# Side-chain replacements in a nanobody against an arsenical resistance repressor

A phenylalanine on a helix near the amino terminus marked the center of the modeled binding site on the target, the arsenical resistance operon repressor from Megamonas. The binder was a nanobody, and each variant was made from and compared with the best design so far, called the incumbent. All structures and effects on binding were computed, and none was tested by experiment.

Target sequence: MEKIIYIKIFKALSDETRLNILQEIAIHEEICVCKLMEKFTIAQSKLSYHLKLLLEASLINVKSKGKWNFYSINMETLQNVLSENMIKTLFDK

Starting nanobody: EVQLVESGGGLVQPGGSLTLSCAASGFTVSDYGMAWYRQAPGKKRELVAGILLRDIPLYMDSVKGRFTISRDNAKNSVYLQMNSLRAEDTAVYYCAAPRGSELGEVQYWGQGTLVTVSS

Predicted starting complex, target first:
Amino acid sequence: MEKIIYIKIFKALSDETRLNILQEIAIHEEICVCKLMEKFTIAQSKLSYHLKLLLEASLINVKSKGKWNFYSINMETLQNVLSENMIKTLFDK
Amino acid sequence: EVQLVESGGGLVQPGGSLTLSCAASGFTVSDYGMAWYRQAPGKKRELVAGILLRDIPLYMDSVKGRFTISRDNAKNSVYLQMNSLRAEDTAVYYCAAPRGSELGEVQYWGQGTLVTVSS
Repeated sequence: MEKIIYIKIFKALSDETRLNILQEIAIHEEICVCKLMEKFTIAQSKLSYHLKLLLEASLINVKSKGKWNFYSINMETLQNVLSENMIKTLFDK
Repeated sequence: EVQLVESGGGLVQPGGSLTLSCAASGFTVSDYGMAWYRQAPGKKRELVAGILLRDIPLYMDSVKGRFTISRDNAKNSVYLQMNSLRAEDTAVYYCAAPRGSELGEVQYWGQGTLVTVSS
């Protein structure tokens, strides 16, 4: 794992709102950006910024289905840097 | 004013152990991700371990299984337990509070504590 990706992961996971977004994505196999916008009462540009940081850290994947983006957890990245118990802790409410 | 003060460095033989401490003032360590970095002579400062929100630890591959990061909120302090030390762990170790914001990132560093691993 490249050292710069660890720094990106650390920064991506250092914001409470961004952790809550990650947790919401983890509840679903895939989740539409439209449902994320509905769930979180924040501006679309702020949601897009949070998703960008999560993508740059390789913590989530994105797939286009029609006009909407769908997000899912990148479990490979999490498993490379966190223990199974810590992954469970990260996603506990 | 934010201040981070490292302590616990010293000279140790290969295979030995040390505990580093980082005492914070001017902010609450539990509100942020906290990290340990190190800088060996002639090399760039590199991340060693971080403790994220909700006390999730992150370790670089070179220290995983040997180092343990922890936080004591009552003492407003962060610790790095270093076991099975190797010569390549020789460096000045820095406590850091890297943060991001929309206006820019604010990052605080301590003065550093020297760890020397030598036989």

Numbering runs sequentially along each chain, without an antibody scheme. In the starting model, target Phe10 met all three binding loops: Ala35 of CDR1, Leu52 and Leu58 of CDR2, and Pro98 of CDR3. From the nanobody framework, Leu47 and Met60 rested against target Tyr6, and Glu46 formed a salt bridge with target Lys3.

## 1. Gly33Glu

Relative to the starting design, Gly33Glu made the predicted interaction much weaker. Gly33 in CDR1 had grazed target Phe10 and Ser14, whereas the variant could not be placed reliably on the target. So close an approach probably left no room for a long, charged side chain. Glycine was retained.

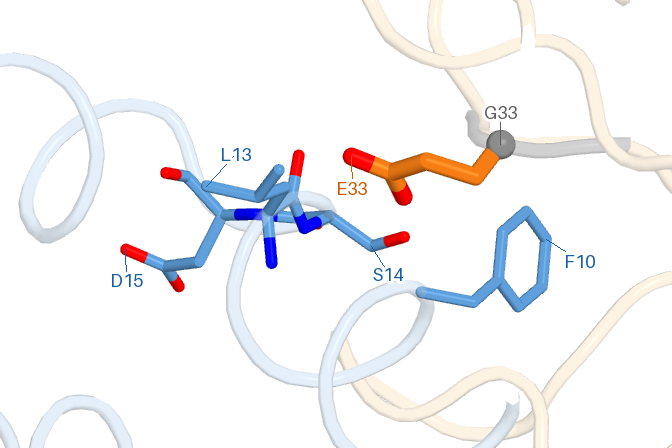
Gly33Glu is overlaid on the earlier pose near target Phe10, Leu13, Ser14 and Asp15, with the old residue gray, the new orange and the target blue. Each close-up shows one of several predicted models, with close polar atoms joined by dashes; a bond that most other predictions lack is treated as absent in the text.

## 2. Ile51Trp

The Ile51Trp variant showed a large loss in predicted affinity and was discarded. Ile51 in CDR2 had made only marginal contact with target Phe10, and tryptophan left the binding geometry uncertain. The bulky indole may have disturbed the segment that presented neighboring Leu52 to the target.

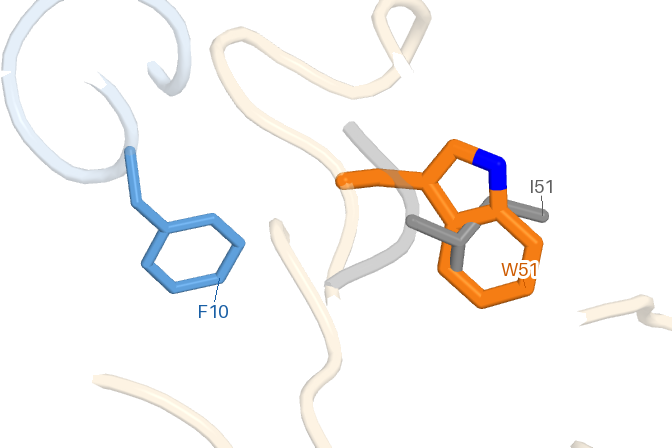
Ile51Trp is overlaid on the earlier pose beside target Phe10.

## 3. Ile56Phe

Ile56Phe behaved in the model as a compromised binder, so isoleucine stayed. This CDR2 residue had nestled against target Leu82, Met86, Thr89 and Leu90, but no dependable complex emerged with phenylalanine. Since both side chains are hydrophobic, the patch apparently suited a compact, branched shape better than a flat ring.

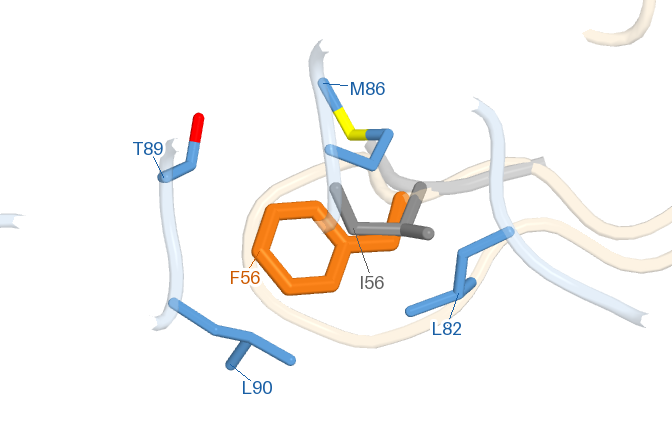
Ile56Phe is shown with target Leu82, Met86, Thr89 and Leu90.

## 4. Val29Phe, Pro98Gly and Val106Ile

With Val29Phe, Pro98Gly and Val106Ile together, the nanobody was predicted to bind far more loosely, and the set was rejected. Pro98 in CDR3 had lain against target Phe10, while Val29 in CDR1 and Val106 in CDR3 had no persistent target contacts. The variant's placement was uncertain. Exchanging a rigid proline for flexible glycine could have loosened CDR3, but this combination isolated no single cause.

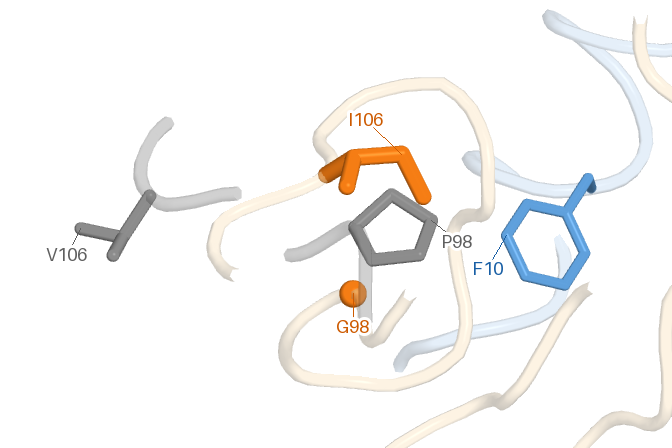
Pro98Gly and Val106Ile are overlaid on the earlier pose with target Phe10.

## 5. Pro98Ile

Pro98Ile weakened the computed interaction relative to the incumbent. Proline had contacted target Phe10, whereas the isoleucine variant gave no trustworthy arrangement. A nonpolar side chain seemed insufficient here, perhaps because proline's constrained backbone also helped shape CDR3. The starting design remained the incumbent.

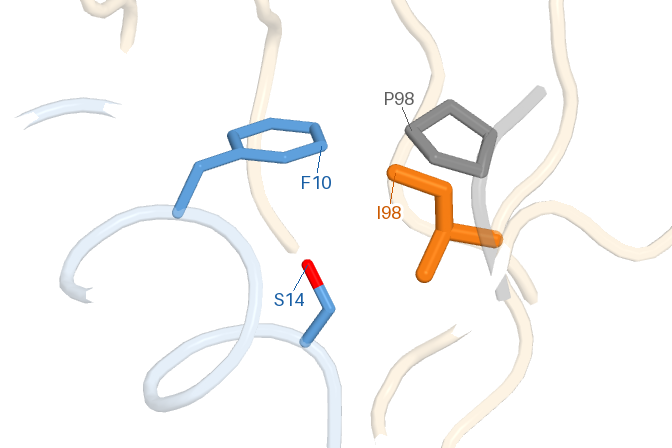
Pro98Ile is shown with target Phe10 and Ser14.

## 6. Leu53Pro

Leu53Pro brought a large gain in predicted affinity, and this variant became the incumbent. Leu53 in CDR2 had covered target Ser14, Asp15, Glu16 and Leu19. Proline kept these contacts except that with Glu16, and CDR1 now engaged: binder Asp31 and Gly33 formed backbone-to-backbone hydrogen bonds with target Glu16 and Ser14, respectively, while binder Tyr32 settled against target Asp15.

The compact ring probably let the two backbones approach closely enough to pair. This apparently outweighed the contacts lost between binder Ile56, Pro57 and Pro98 and target Leu82, Met86 and Phe10, respectively.

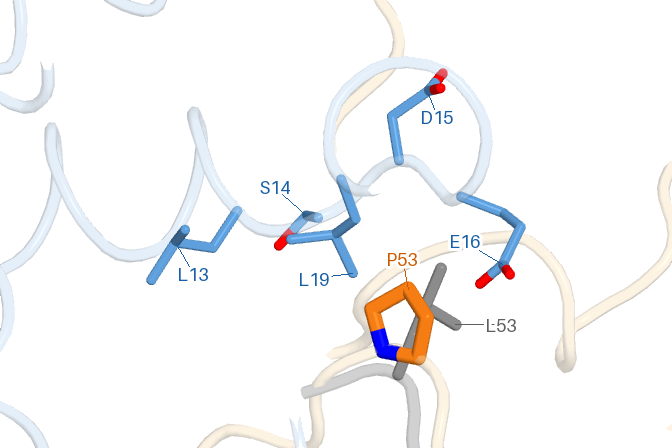
Leu53Pro is shown with target Leu13, Ser14, Asp15, Glu16 and Leu19.

## 7. Leu58Met, Tyr59Met and Ser101Gly

The variant combining Leu58Met, Tyr59Met and Ser101Gly behaved as an improved binder in the model, and all three replacements were carried forward. In the incumbent's CDR2, Leu58 had contacted target Phe10 and Leu82; methionine also reached Tyr6 and Val81. Binder position 59 brushed target Tyr6 both before and after, while CDR3 position 101 gave up a faint contact with target Tyr49.

Elsewhere, binder Pro57 regained target Met86, and binder Glu102 lost its hydrogen bond to target Ser45. The longer, flexible Met58 plausibly filled the hydrophobic surface better, although its contribution was not isolated.

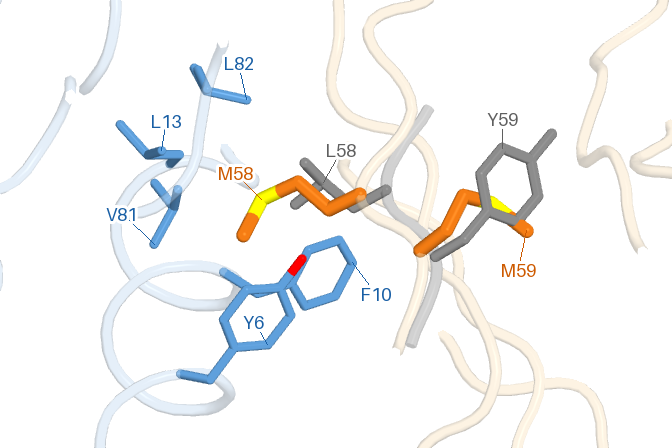
Leu58Met and Tyr59Met are shown with target Tyr6, Phe10, Leu13, Val81 and Leu82.

## 8. Leu103Val

With Leu103Val, the nanobody was expected to bind about as tightly as the incumbent. Either side chain at this CDR3 position only skimmed target Tyr49, so shortening it presumably sacrificed little. Leucine was kept.

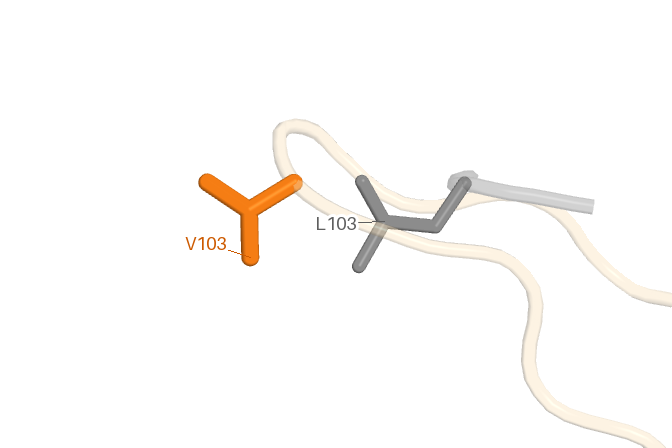
Leu103Val is shown with the old binder overlaid on the new pose and no target residue close enough to draw.

## 9. Asp31Met, Gly50Val and Pro53Ile

Together, Asp31Met, Gly50Val and Pro53Ile made the predicted interaction much weaker, and none was adopted. In CDR1, position 31 lost its backbone hydrogen bond to target Glu16, leaving only glancing contact with Ser14 and Glu16. In CDR2, Val50 pressed against target Phe10, which glycine had scarcely reached, and Ile53 contacted target Glu16 and Leu19 instead of Ser14 and Leu19.

Binder Met58 traded target Phe10 for Ile9, binder Tyr32 left target Asp15, and binder Arg54 lost a hydrogen bond to target Asn20. Added bulk may have pushed the interface out of register, but the blame could not be assigned to one replacement.

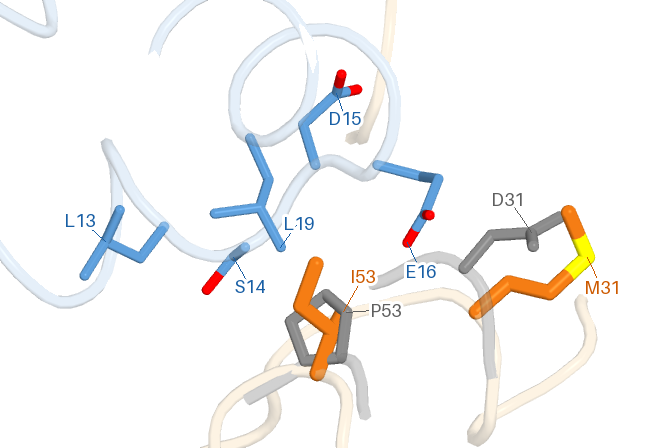
Pro53Ile and Asp31Met are shown with target Leu13, Ser14, Asp15, Glu16 and Leu19.

## 10. Val29Phe

Val29Phe alone produced a gain in computed affinity and joined the incumbent. Neither residue at this CDR1 position contacted the target consistently, but new packing appeared between binder Asp31 and target Glu16, and between binder Pro53 and target Asp15. The ring may have supported the loop from within the nanobody. Its earlier appearance in variant 4 illustrated that a losing combination can contain a replacement that is useful in another setting.

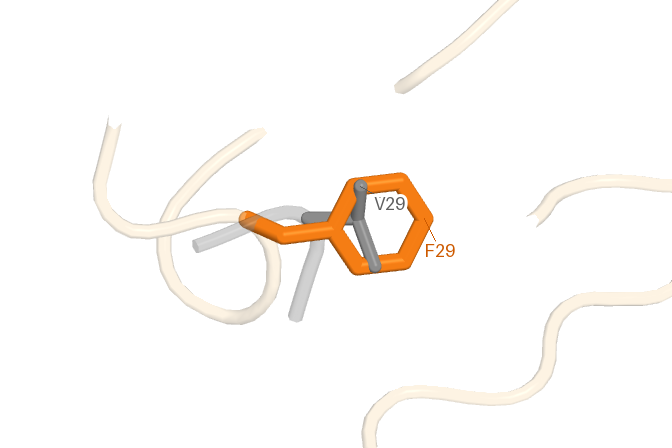
Val29Phe is shown with no target residue close enough to draw.

## 11. Leu52Tyr

Leu52Tyr behaved as a severely compromised binder in the predictions and was set aside. Leu52 in CDR2 had fitted against target Phe10 and Leu13, whereas the tyrosine variant found no convincing orientation. A large, rigid ring with a polar tip probably matched this hydrophobic recess poorly.

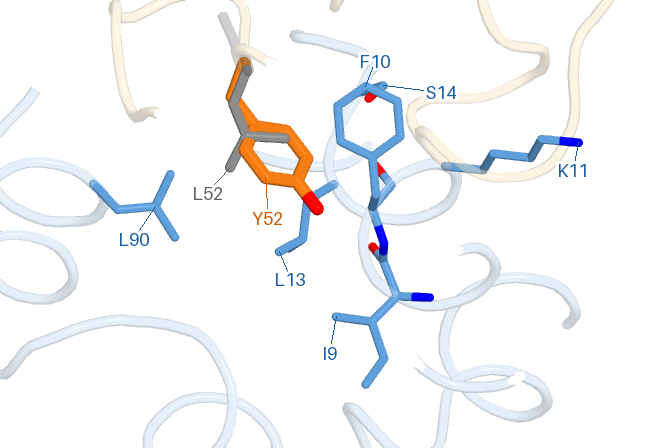
Leu52Tyr is overlaid on the earlier pose among target Ile9, Phe10, Lys11, Leu13, Ser14 and Leu90.

## 12. Arg54Gly

With Arg54Gly, the nanobody was predicted to bind more loosely, so arginine stayed. This CDR2 residue had formed a salt bridge with target Glu16, lain along Leu19 and Lys93, and hydrogen-bonded to Asn20, Gln23 and the backbone of Leu90. Glycine preserved none of this network, which likely depended on arginine's reach and charged guanidinium group.

Binder Pro53 also parted from target Asp15, and binder Glu105 and Gln107 lost their respective hydrogen bonds to target Tyr49 and Lys11.

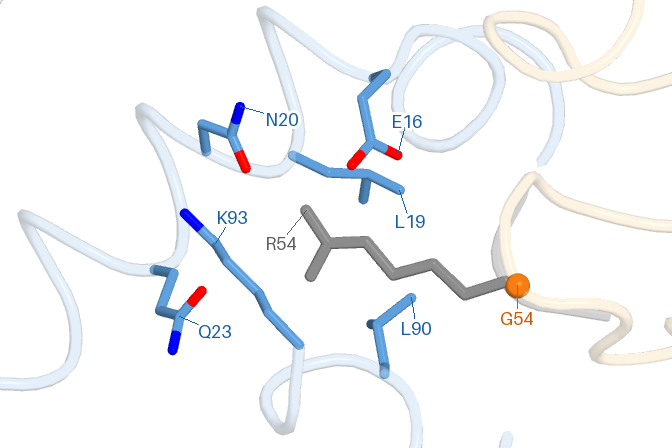
Arg54Gly is shown with target Glu16, Leu19, Asn20, Gln23, Leu90 and Lys93.

## 13. Leu52Phe

Relative to the incumbent, Leu52Phe made the modeled interaction far weaker and was rejected. Phenylalanine still contacted target Phe10 and Leu13, and binder Ile56 gained target Leu82. However, binder Leu47, Pro53 and Arg54 lost their packing against target Tyr6, Asp15 and Lys93, respectively.

These shifts only partly explained so large a penalty. Read alongside Leu52Tyr, the result suggested that aromatic bulk fitted badly here even without a hydroxyl group.

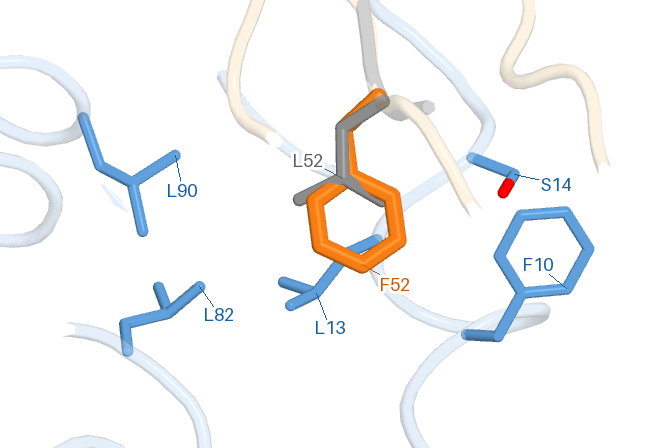
Leu52Phe is shown with target Phe10, Leu13, Ser14, Leu82 and Leu90.

## 14. Gly104Ile

The Gly104Ile variant showed essentially no change in predicted affinity, and the incumbent stood. This CDR3 position hydrogen-bonded to target Tyr49 through its backbone with either residue, which may explain the tolerance. Binder Leu103 gained contact with target Ser45, while binder Gln107 lost its hydrogen bond to target Lys11.

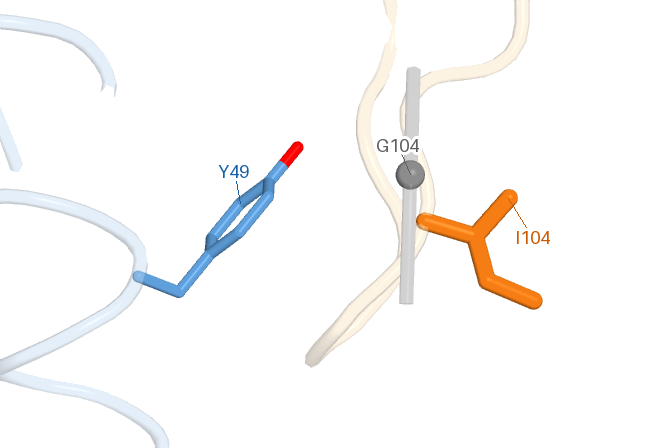
Gly104Ile is shown with target Tyr49.

## 15. Gly50Ser

Gly50Ser was modeled as a greatly compromised binder, and glycine was retained. Gly50 in CDR2 had sat just within reach of target Phe10; with serine, the complex could not be defined reliably. Both this variant and the combination containing Gly50Val fared badly, consistent with the target's ring needing the space that glycine left open.

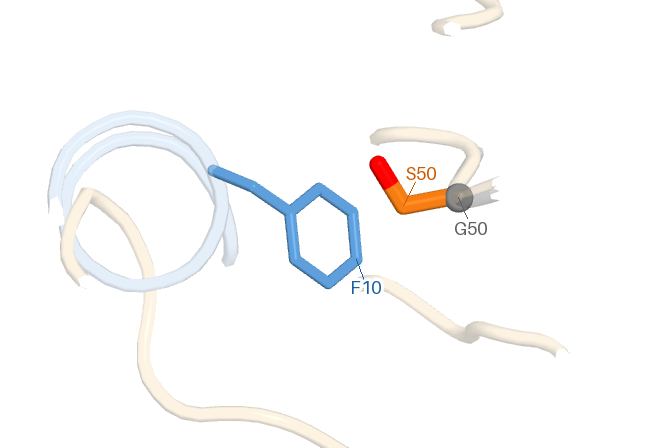
Gly50Ser is overlaid on the earlier pose beside target Phe10.

## 16. Leu52Asn

With Leu52Asn, the nanobody was expected to bind much more loosely, and the incumbent was unchanged. Leucine's fit against target Phe10 and Leu13 gave way to an uncertain placement. Asparagine is close to leucine in size, so the likely cost lay in burying a polar amide against nonpolar side chains.

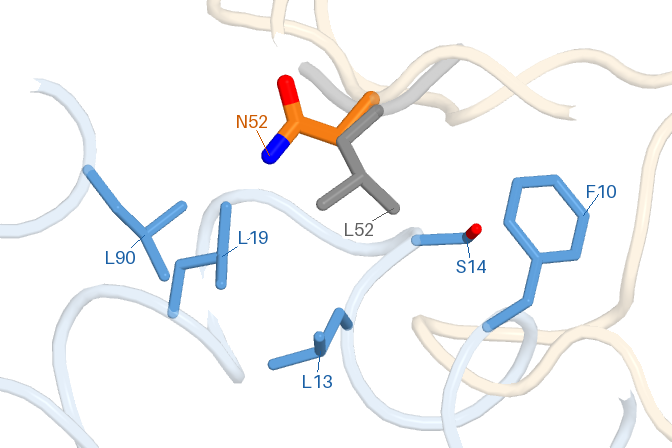
Leu52Asn is overlaid on the earlier pose among target Phe10, Leu13, Ser14, Leu19 and Leu90.

## The final design and the target's preferences

The best design carried Val29Phe, Leu53Pro, Leu58Met, Tyr59Met and Ser101Gly. Its interface was modeled with confidence, and its predicted binding was far better than that of the starting nanobody.

Final nanobody: EVQLVESGGGLVQPGGSLTLSCAASGFTFSDYGMAWYRQAPGKKRELVAGILPRDIPMMMDSVKGRFTISRDNAKNSVYLQMNSLRAEDTAVYYCAAPRGGELGEVQYWGQGTLVTVSS

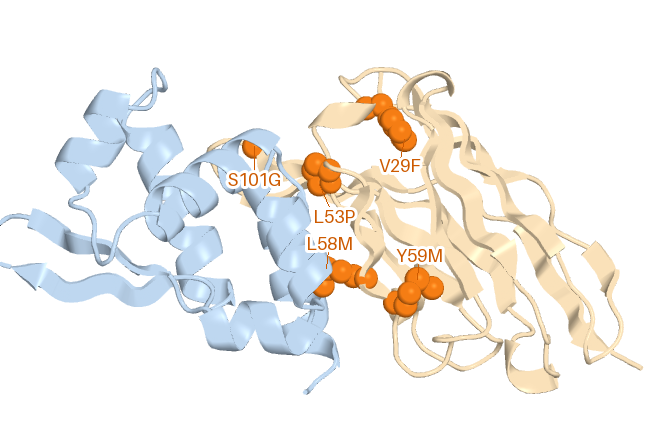
The final complex is shown with the target pale blue, the binder pale orange and the side chains that differ from the start as orange spheres.

The predictions favored a closely fitted, nonpolar surround for target Phe10, formed in the final model by binder Ala35, Leu52, Met58 and Pro98. Leucine was strongly preferred at position 52 over aromatic or polar alternatives, and proline was preferred at 98. Binder Ile56 suited the patch around target Met86, while Met58, favored as part of a combination, extended the packing toward target Tyr6 and Val81.

Along target Ser14 to Glu16, the models favored a compact proline at binder position 53, accompanied by backbone hydrogen bonds from Asp31 and Gly33. They also favored the long, positive Arg54 opposite target Glu16, Asn20 and Gln23, and phenylalanine at binder position 29, apparently as indirect support.

The changes to avoid, according to these predictions, were added side chains at binder Gly33 and Gly50, aromatic bulk at 51, 52 and 56, and removal of the arginine side chain at 54. The replacements tried at CDR3 positions 103 and 104 were tolerated but offered no predicted advantage.